Student: A lone tyrosine sits among the many acidic side chains of this helical site on HpcH/HpaI aldolase. We start with an antibody Fv against it.

Target: MIGCDGKWAIHPSQIEIGNEVFAPDPEVAERAKRIVDAYAEAMDEGKGAVSVDGQMVDEATNKMAQDIVETAEAAGIL

Starting Fv: VH: QVKLVESGGGVVQPGRSLRLSCEASGFEISYFDMHWVRQAPGKGLEWVAVIKYTRGWKYYADSVKGRFTISRDNSKNTVFMQMDSLRAEDTAVYYCHRFFVSSRRASDYWGQGTLVTVSS VL: DIQMTQSPSTLSASVGDRVTITCRASQFISNNLAWYQQKPGKAPKLLIYKASSLLSGVPSRFSGSGSETHFTLTISSLQPDDVATYYCQEYSGLVWTFGQGTKVEIK

The two are predicted to dock like this:
Amino acid sequence: MIGCDGKWAIHPSQIEIGNEVFAPDPEVAERAKRIVDAYAEAMDEGKGAVSVDGQMVDEATNKMAQDIVETAEAAGIL
Amino acid sequence: QVKLVESGGGVVQPGRSLRLSCEASGFEISYFDMHWVRQAPGKGLEWVAVIKYTRGWKYYADSVKGRFTISRDNSKNTVFMQMDSLRAEDTAVYYCHRFFVSSRRASDYWGQGTLVTVSS
Amino acid sequence: DIQMTQSPSTLSASVGDRVTITCRASQFISNNLAWYQQKPGKAPKLLIYKASSLLSGVPSRFSGSGSETHFTLTISSLQPDDVATYYCQEYSGLVWTFGQGTKVEIK
């Protein structure tokens, strides 16, 4: 078992309610990854604004995208 | 302008504990995965641990699992590593490391390292 | 865990020589492979990411190639400034692994 060391962390592939919508759709995960990457790139470049696919991305949207990416990574999709 | 500064290293006896700190400046750690990498004297690099950015999920090398705990305090922009049950083989320089790769670019930042020596 | 095996462990060459270092992964890692340079007493420095992408500011004599499980770092014309230890590192999953390193010397 790799990587489930947080006391409060739950590996997404281990959530048991039999709900296959629990893990993100690969396409949703891919878009979330682009958002997270664009945000990190902007931070490294000193930019104040982030745009993905022609739309502004705010911090709340980035935080939601980060949650999706982390879940997808833990599920082995990313 | 990005800077990582490790502290908390020292000489300790086997079985004791140490806590390392990595203070970041020039960026907010909440937007990046943060890593610890160590290097025993005269030896190669060994990846040790990561803390993920949002939920703070944590992953460890097998060699330290169950003994080391990575954590962070975003309000202090600081990453920590609690090292318990230290062994002689944990003797190393410990680096704080920010590694980011996208489809378009990468960035790589290391601190100067802090020496941990575990001996009697 | 993925095992990363570098060869050779030590390499001696003359200034101007072409040098090649190899790195093999025990599992498929796609192109999630980085190369680092480390000089004595200093932190490592990233040279190459995604197996073949050169980081900005790294001399063009450095190049990387390979994919899947077999990777190479090439220095097209060794310079005195290139004396260092070189590490590959995979970052394909949640837990990462460095190769054991290759020490490059000038003979």

Tutor: Every structure and outcome here is a model's prediction, with no measurement behind it. That tyrosine is Y39. Target residues go unprefixed, H: and L: mark the antibody's heavy and light chains, and numbering is sequential along each chain. Each trial is compared with the parent, the best design so far.

Student: We begin with H:Y59L in CDR-H2, where the tyrosine only grazes A74. What happens?

Tutor: The calculation strongly disfavors it and finds no reliable pose. So faint a contact doesn't explain that, though the ring may support its own loop.

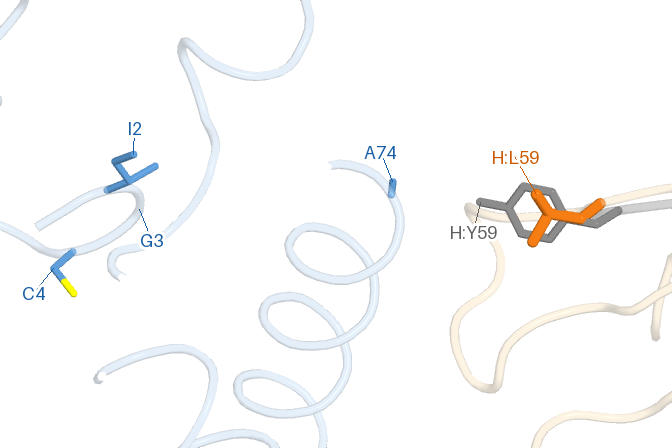
H:Y59L near A74, with the old side chain gray, the new one orange and target residues blue. These views use one predicted model apiece and draw its polar contacts as dashes; some don't hold up in repeat predictions, and the text doesn't count them.

Student: What about H:Y31R with H:F100G? H:Y31 in CDR-H1 packs against Y39 and M43 and hydrogen-bonds to E59, while H:F100 in CDR-H3 rests on D37, A40 and E41.

Tutor: The pair is heavily disfavored, leaving no dependable pose. Removing both rings probably costs much packing, but their shares can't be separated.

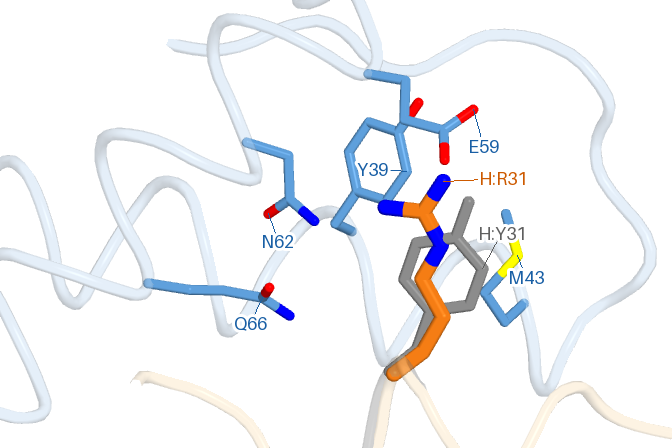
H:Y31R laid onto the parent's pose, near Y39, M43 and E59.

Student: H:R98 in CDR-H3 forms a salt bridge with D44. How does H:R98Y fare?

Tutor: It is sharply disfavored, and the model cannot place the antibody with confidence. Tyrosine has no positive charge to offer the aspartate, which is a likely cause.

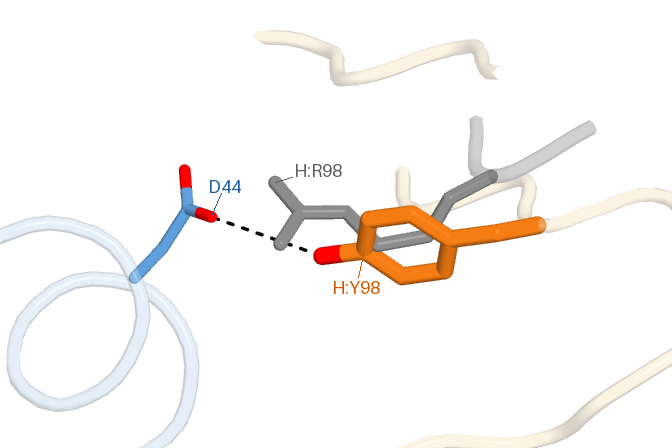
H:R98Y beside D44.

Student: Next come H:T54G and H:V101T. In CDR-H2, H:T54 packs against and hydrogen-bonds to Q66, with a backbone hydrogen bond to E70. H:V101 in CDR-H3 brushes K33 and D37.

Tutor: The calculation favors this pair, and both enter the parent. H:G54 only skims Q66 and E70, and H:T101 skims D37. However, H:Y53 now packs against V69, and H:R55 gains a salt bridge with E70 and a hydrogen bond to the D67 backbone. Glycine may let the loop settle better, though neither replacement is tested alone.

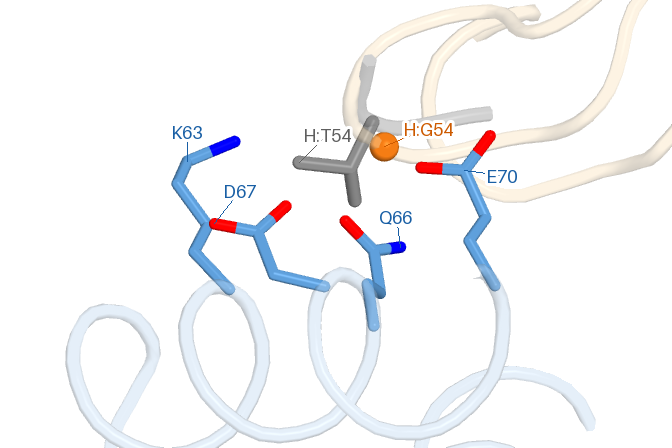
H:T54G near Q66, D67 and E70.

Student: And H:S102N with H:S107A, both in CDR-H3? H:S102 lies against D37 and hydrogen-bonds to E41, and H:S107 hydrogen-bonds to D44.

Tutor: Together they are strongly disfavored. H:N102 keeps the serine's contacts and H:R105 gains a salt bridge with E41, but H:A107 has no hydroxyl for D44. The H:Y31 bond to E59, the H:Y53 packing on V69 and the H:R55 bond to the D67 backbone also go. The whole Fv may shift, and either replacement could be responsible.

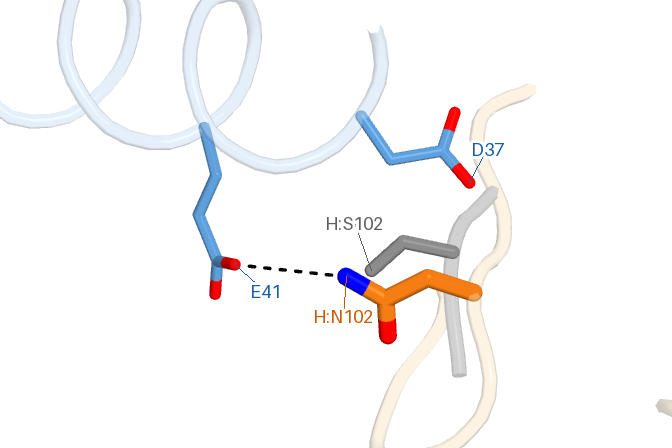
H:S102N beside D37 and E41.

Student: Suppose we combine H:Y59M and H:F100K, replacing the tyrosine that grazes A74 and the ring on D37, A40 and E41.

Tutor: That is disfavored by a wide margin, with no trustworthy pose. Lysine might seem suited to these acids, but it lacks a flat packing face. Since H:Y59 is also sensitive, the cause stays uncertain.

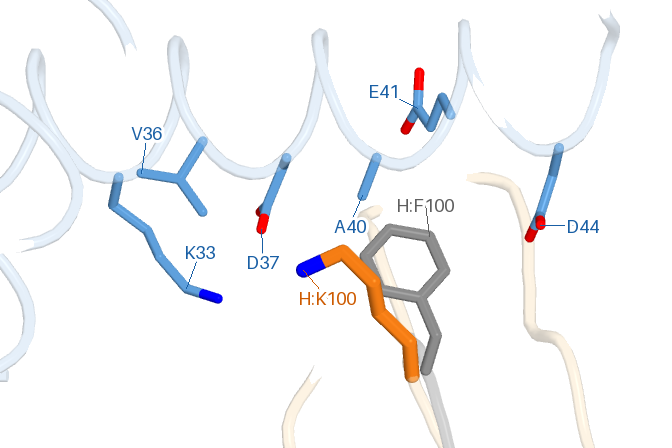
H:F100K laid onto the parent's pose, near D37, A40 and E41.

Student: What does H:Y31L do? The tyrosine packs against Y39, M43 and E59, and hydrogen-bonds to E59.

Tutor: The calculation disfavors it. Leucine still meets Y39 and M43 but loses E59, and H:R55 loses its salt bridge with E70. Hydrophobic bulk seems to do only part of the tyrosine's job.

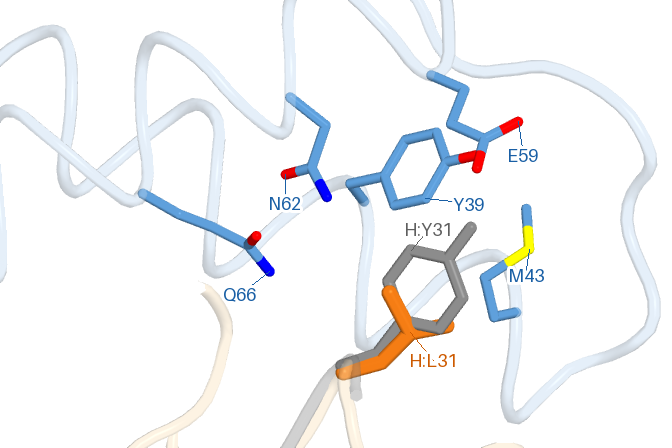
H:Y31L near Y39, M43 and E59.

Student: How about H:R98K, at the salt bridge with D44?

Tutor: It comes out about level, so the parent keeps arginine. Lysine preserves the bridge, although H:Y53 slips off V69. A positive charge on a long side chain appears to be what counts.

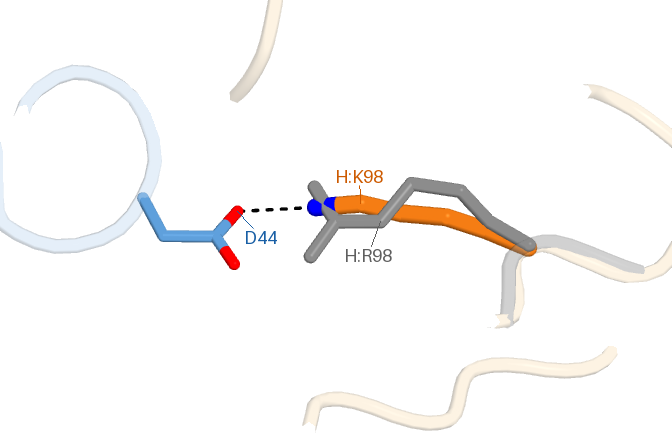
H:R98K beside D44, with the parent laid onto the new pose.

Student: Now H:E28N in CDR-H1, where the glutamate has no lasting target contact.

Tutor: This replacement is favored by the calculation and carried forward. Asparagine makes no lasting contact either, but nearby H:S30 gains a backbone hydrogen bond to Q66. Removing a negative charge may ease repulsion from this acidic surface.

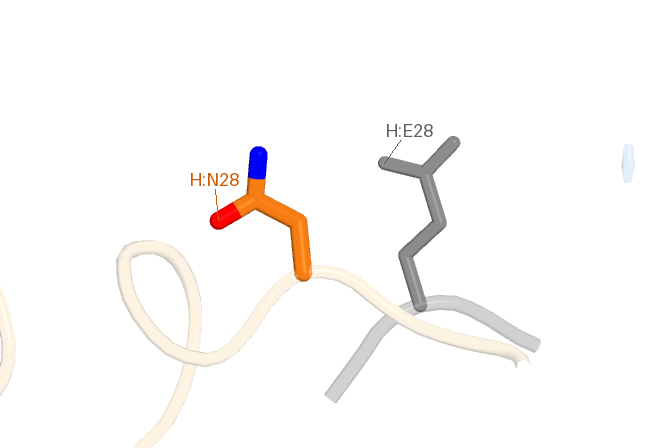
H:E28N, with no target residue close enough to draw.

Student: What of H:F100S, replacing the ring that lies across D37, A40 and E41?

Tutor: It is heavily disfavored. Serine makes no stable contact, and the H:S107 hydrogen bond to D44 disappears, as do the backbone bonds from H:S30 to Q66 and H:W57 to E70. This replacement stands alone, so it suggests that the ring steadies the wider interface by covering the helix around little A40.

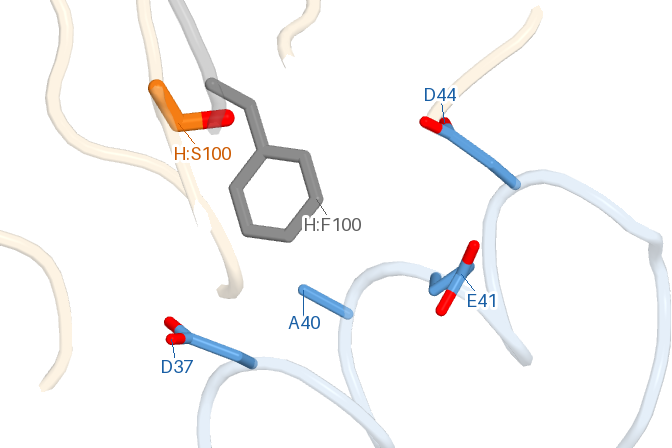
H:F100S near D37, A40, E41 and D44.

Student: In CDR-L1, L:N32 has no persistent contact with the target. What does L:N32K bring?

Tutor: The calculation is essentially indifferent, and the parent is unchanged. Lysine finds no partner either, so added positive charge apparently achieves little at this spot.

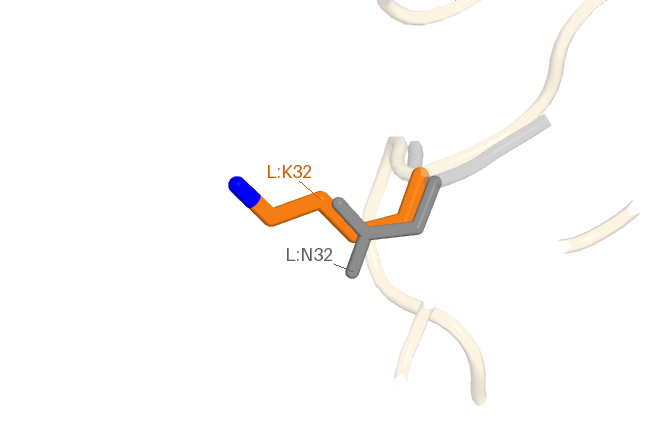
L:N32K, with no target residue close enough to draw.

Student: Then there is H:W57F in CDR-H2. The tryptophan packs against E70, T71 and A74, and makes a backbone hydrogen bond to E70.

Tutor: Phenylalanine is favored and joins the parent. It keeps the backbone bond and the packing on E70 and A74, while giving up T71. The smaller ring may fit more comfortably, but the contacts don't explain the gain.

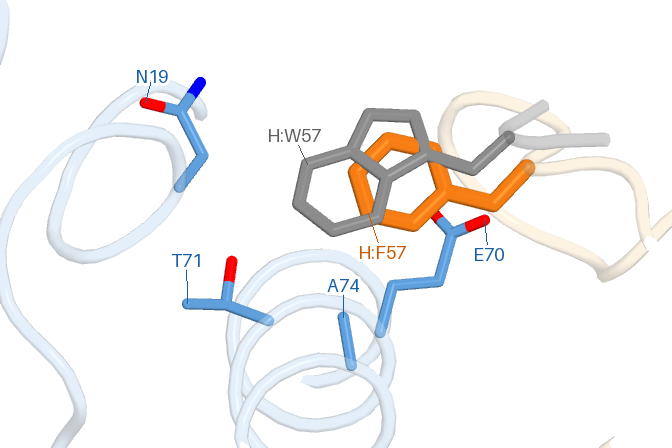
H:W57F near E70, T71 and A74.

Student: How does H:R98H fare in place of the arginine paired with D44?

Tutor: The calculation strongly disfavors it, and no convincing pose emerges. Histidine is shorter and mostly uncharged at neutral pH. With tyrosine also disfavored and lysine tolerated, D44 seems to need a true cation that can reach it.

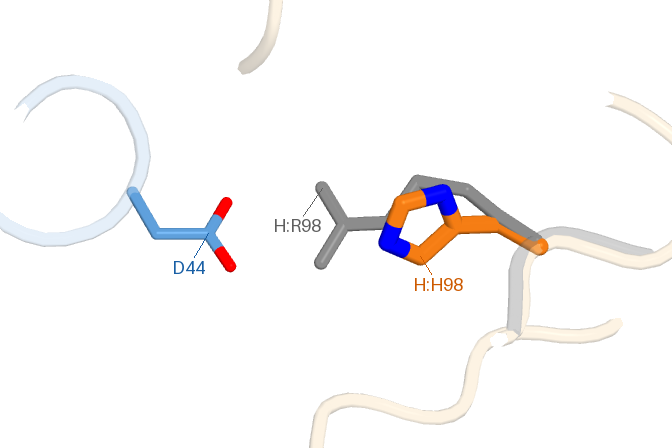
H:R98H laid onto the parent's pose, beside D44.

Student: Consider H:R55N in CDR-H2. The arginine packs against D67, forms salt bridges with D67 and E70, and hydrogen-bonds to T71 and the D67 backbone. It also has a backbone hydrogen bond with E70.

Tutor: That is markedly disfavored. Asparagine hydrogen-bonds to D67 and keeps the backbone bond with E70, but the salt bridges and the link to T71 vanish. A short, neutral amide probably cannot replace a charged group spanning neighboring acids.

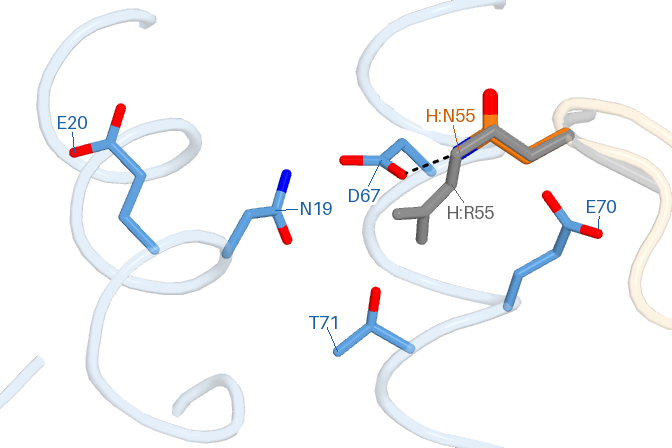
H:R55N near D67, E70 and T71.

Student: What about H:Y31Q with H:G56V? The tyrosine contacts Y39, M43 and E59, and the CDR-H2 glycine has a backbone hydrogen bond to E70.

Tutor: The calculation heavily disfavors the combination. Glutamine keeps Y39 and M43 but hydrogen-bonds to N62 and Q66 instead of E59. Valine loses the glycine's contact. Although H:Y53 gains packing on E70, H:R55 loses its E70 salt bridge and its bonds to T71 and the D67 backbone. Valine may distort the turn, but its effect isn't isolated.

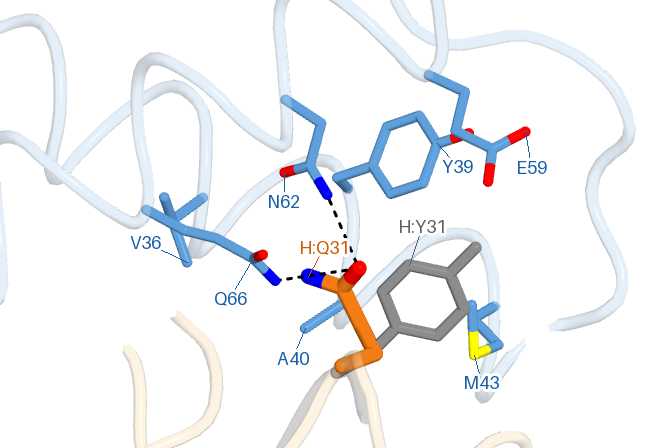
H:Y31Q near Y39, M43, E59, N62 and Q66.

Student: And H:Y31M, for that same tyrosine packed against Y39 and M43 and bonded to E59?

Tutor: Methionine is strongly disfavored. It holds on to Y39 alone, and H:S30 loses its backbone bond to Q66. Tyrosine probably suits this spot because it combines a rigid packing surface with a hydroxyl that reaches E59.

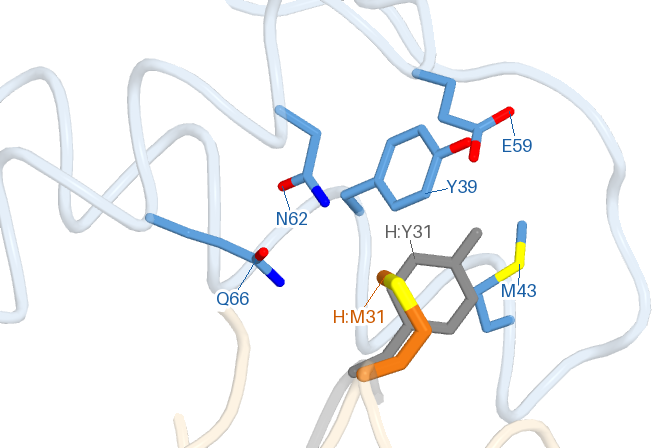
H:Y31M near Y39, M43 and E59.

Student: Which design is best overall?

Tutor: The one carrying H:E28N, H:T54G, H:W57F and H:V101T. The calculation greatly favors it over the start and predicts its interface with confidence.

Its sequences are: VH: QVKLVESGGGVVQPGRSLRLSCEASGFNISYFDMHWVRQAPGKGLEWVAVIKYGRGFKYYADSVKGRFTISRDNSKNTVFMQMDSLRAEDTAVYYCHRFFTSSRRASDYWGQGTLVTVSS VL: DIQMTQSPSTLSASVGDRVTITCRASQFISNNLAWYQQKPGKAPKLLIYKASSLLSGVPSRFSGSGSETHFTLTISSLQPDDVATYYCQEYSGLVWTFGQGTKVEIK

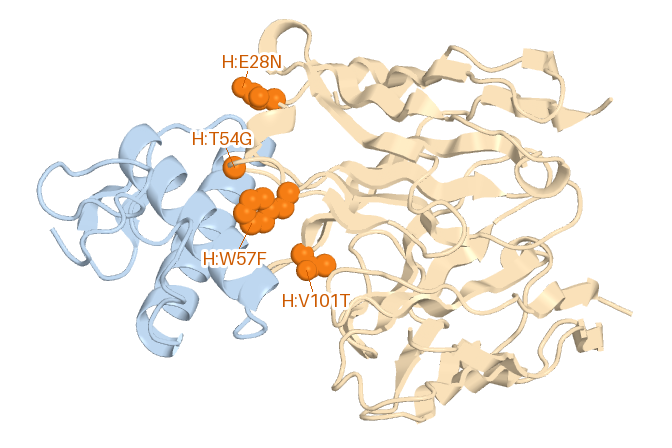
The final complex, with the target pale blue, the binder pale orange and side chains that differ from the start as orange spheres.

Student: So what does this target want from a binder?

Tutor: The predictions favor long, positive side chains placed directly against its acids: arginine or lysine at H:98 for D44, and arginine at H:55 for D67 and E70. The model also pairs H:K52 with E73 and H:R104 with E41, though no trial tests them.

They favor rings against the helices too: tyrosine at H:31 for Y39, M43 and E59, phenylalanine at H:100 over A40, and phenylalanine rather than tryptophan at H:57. Neutral asparagine is preferred to glutamate at H:28. Evidence from paired replacements, which is less certain, supports glycine at H:54 and H:56, threonine at H:101 and serine at H:102 and H:107.

The predictions argue against neutralizing H:R55 or H:R98, trading H:Y31 or H:F100 for nonaromatic side chains, or treating H:Y59 as dispensable because it makes so little contact.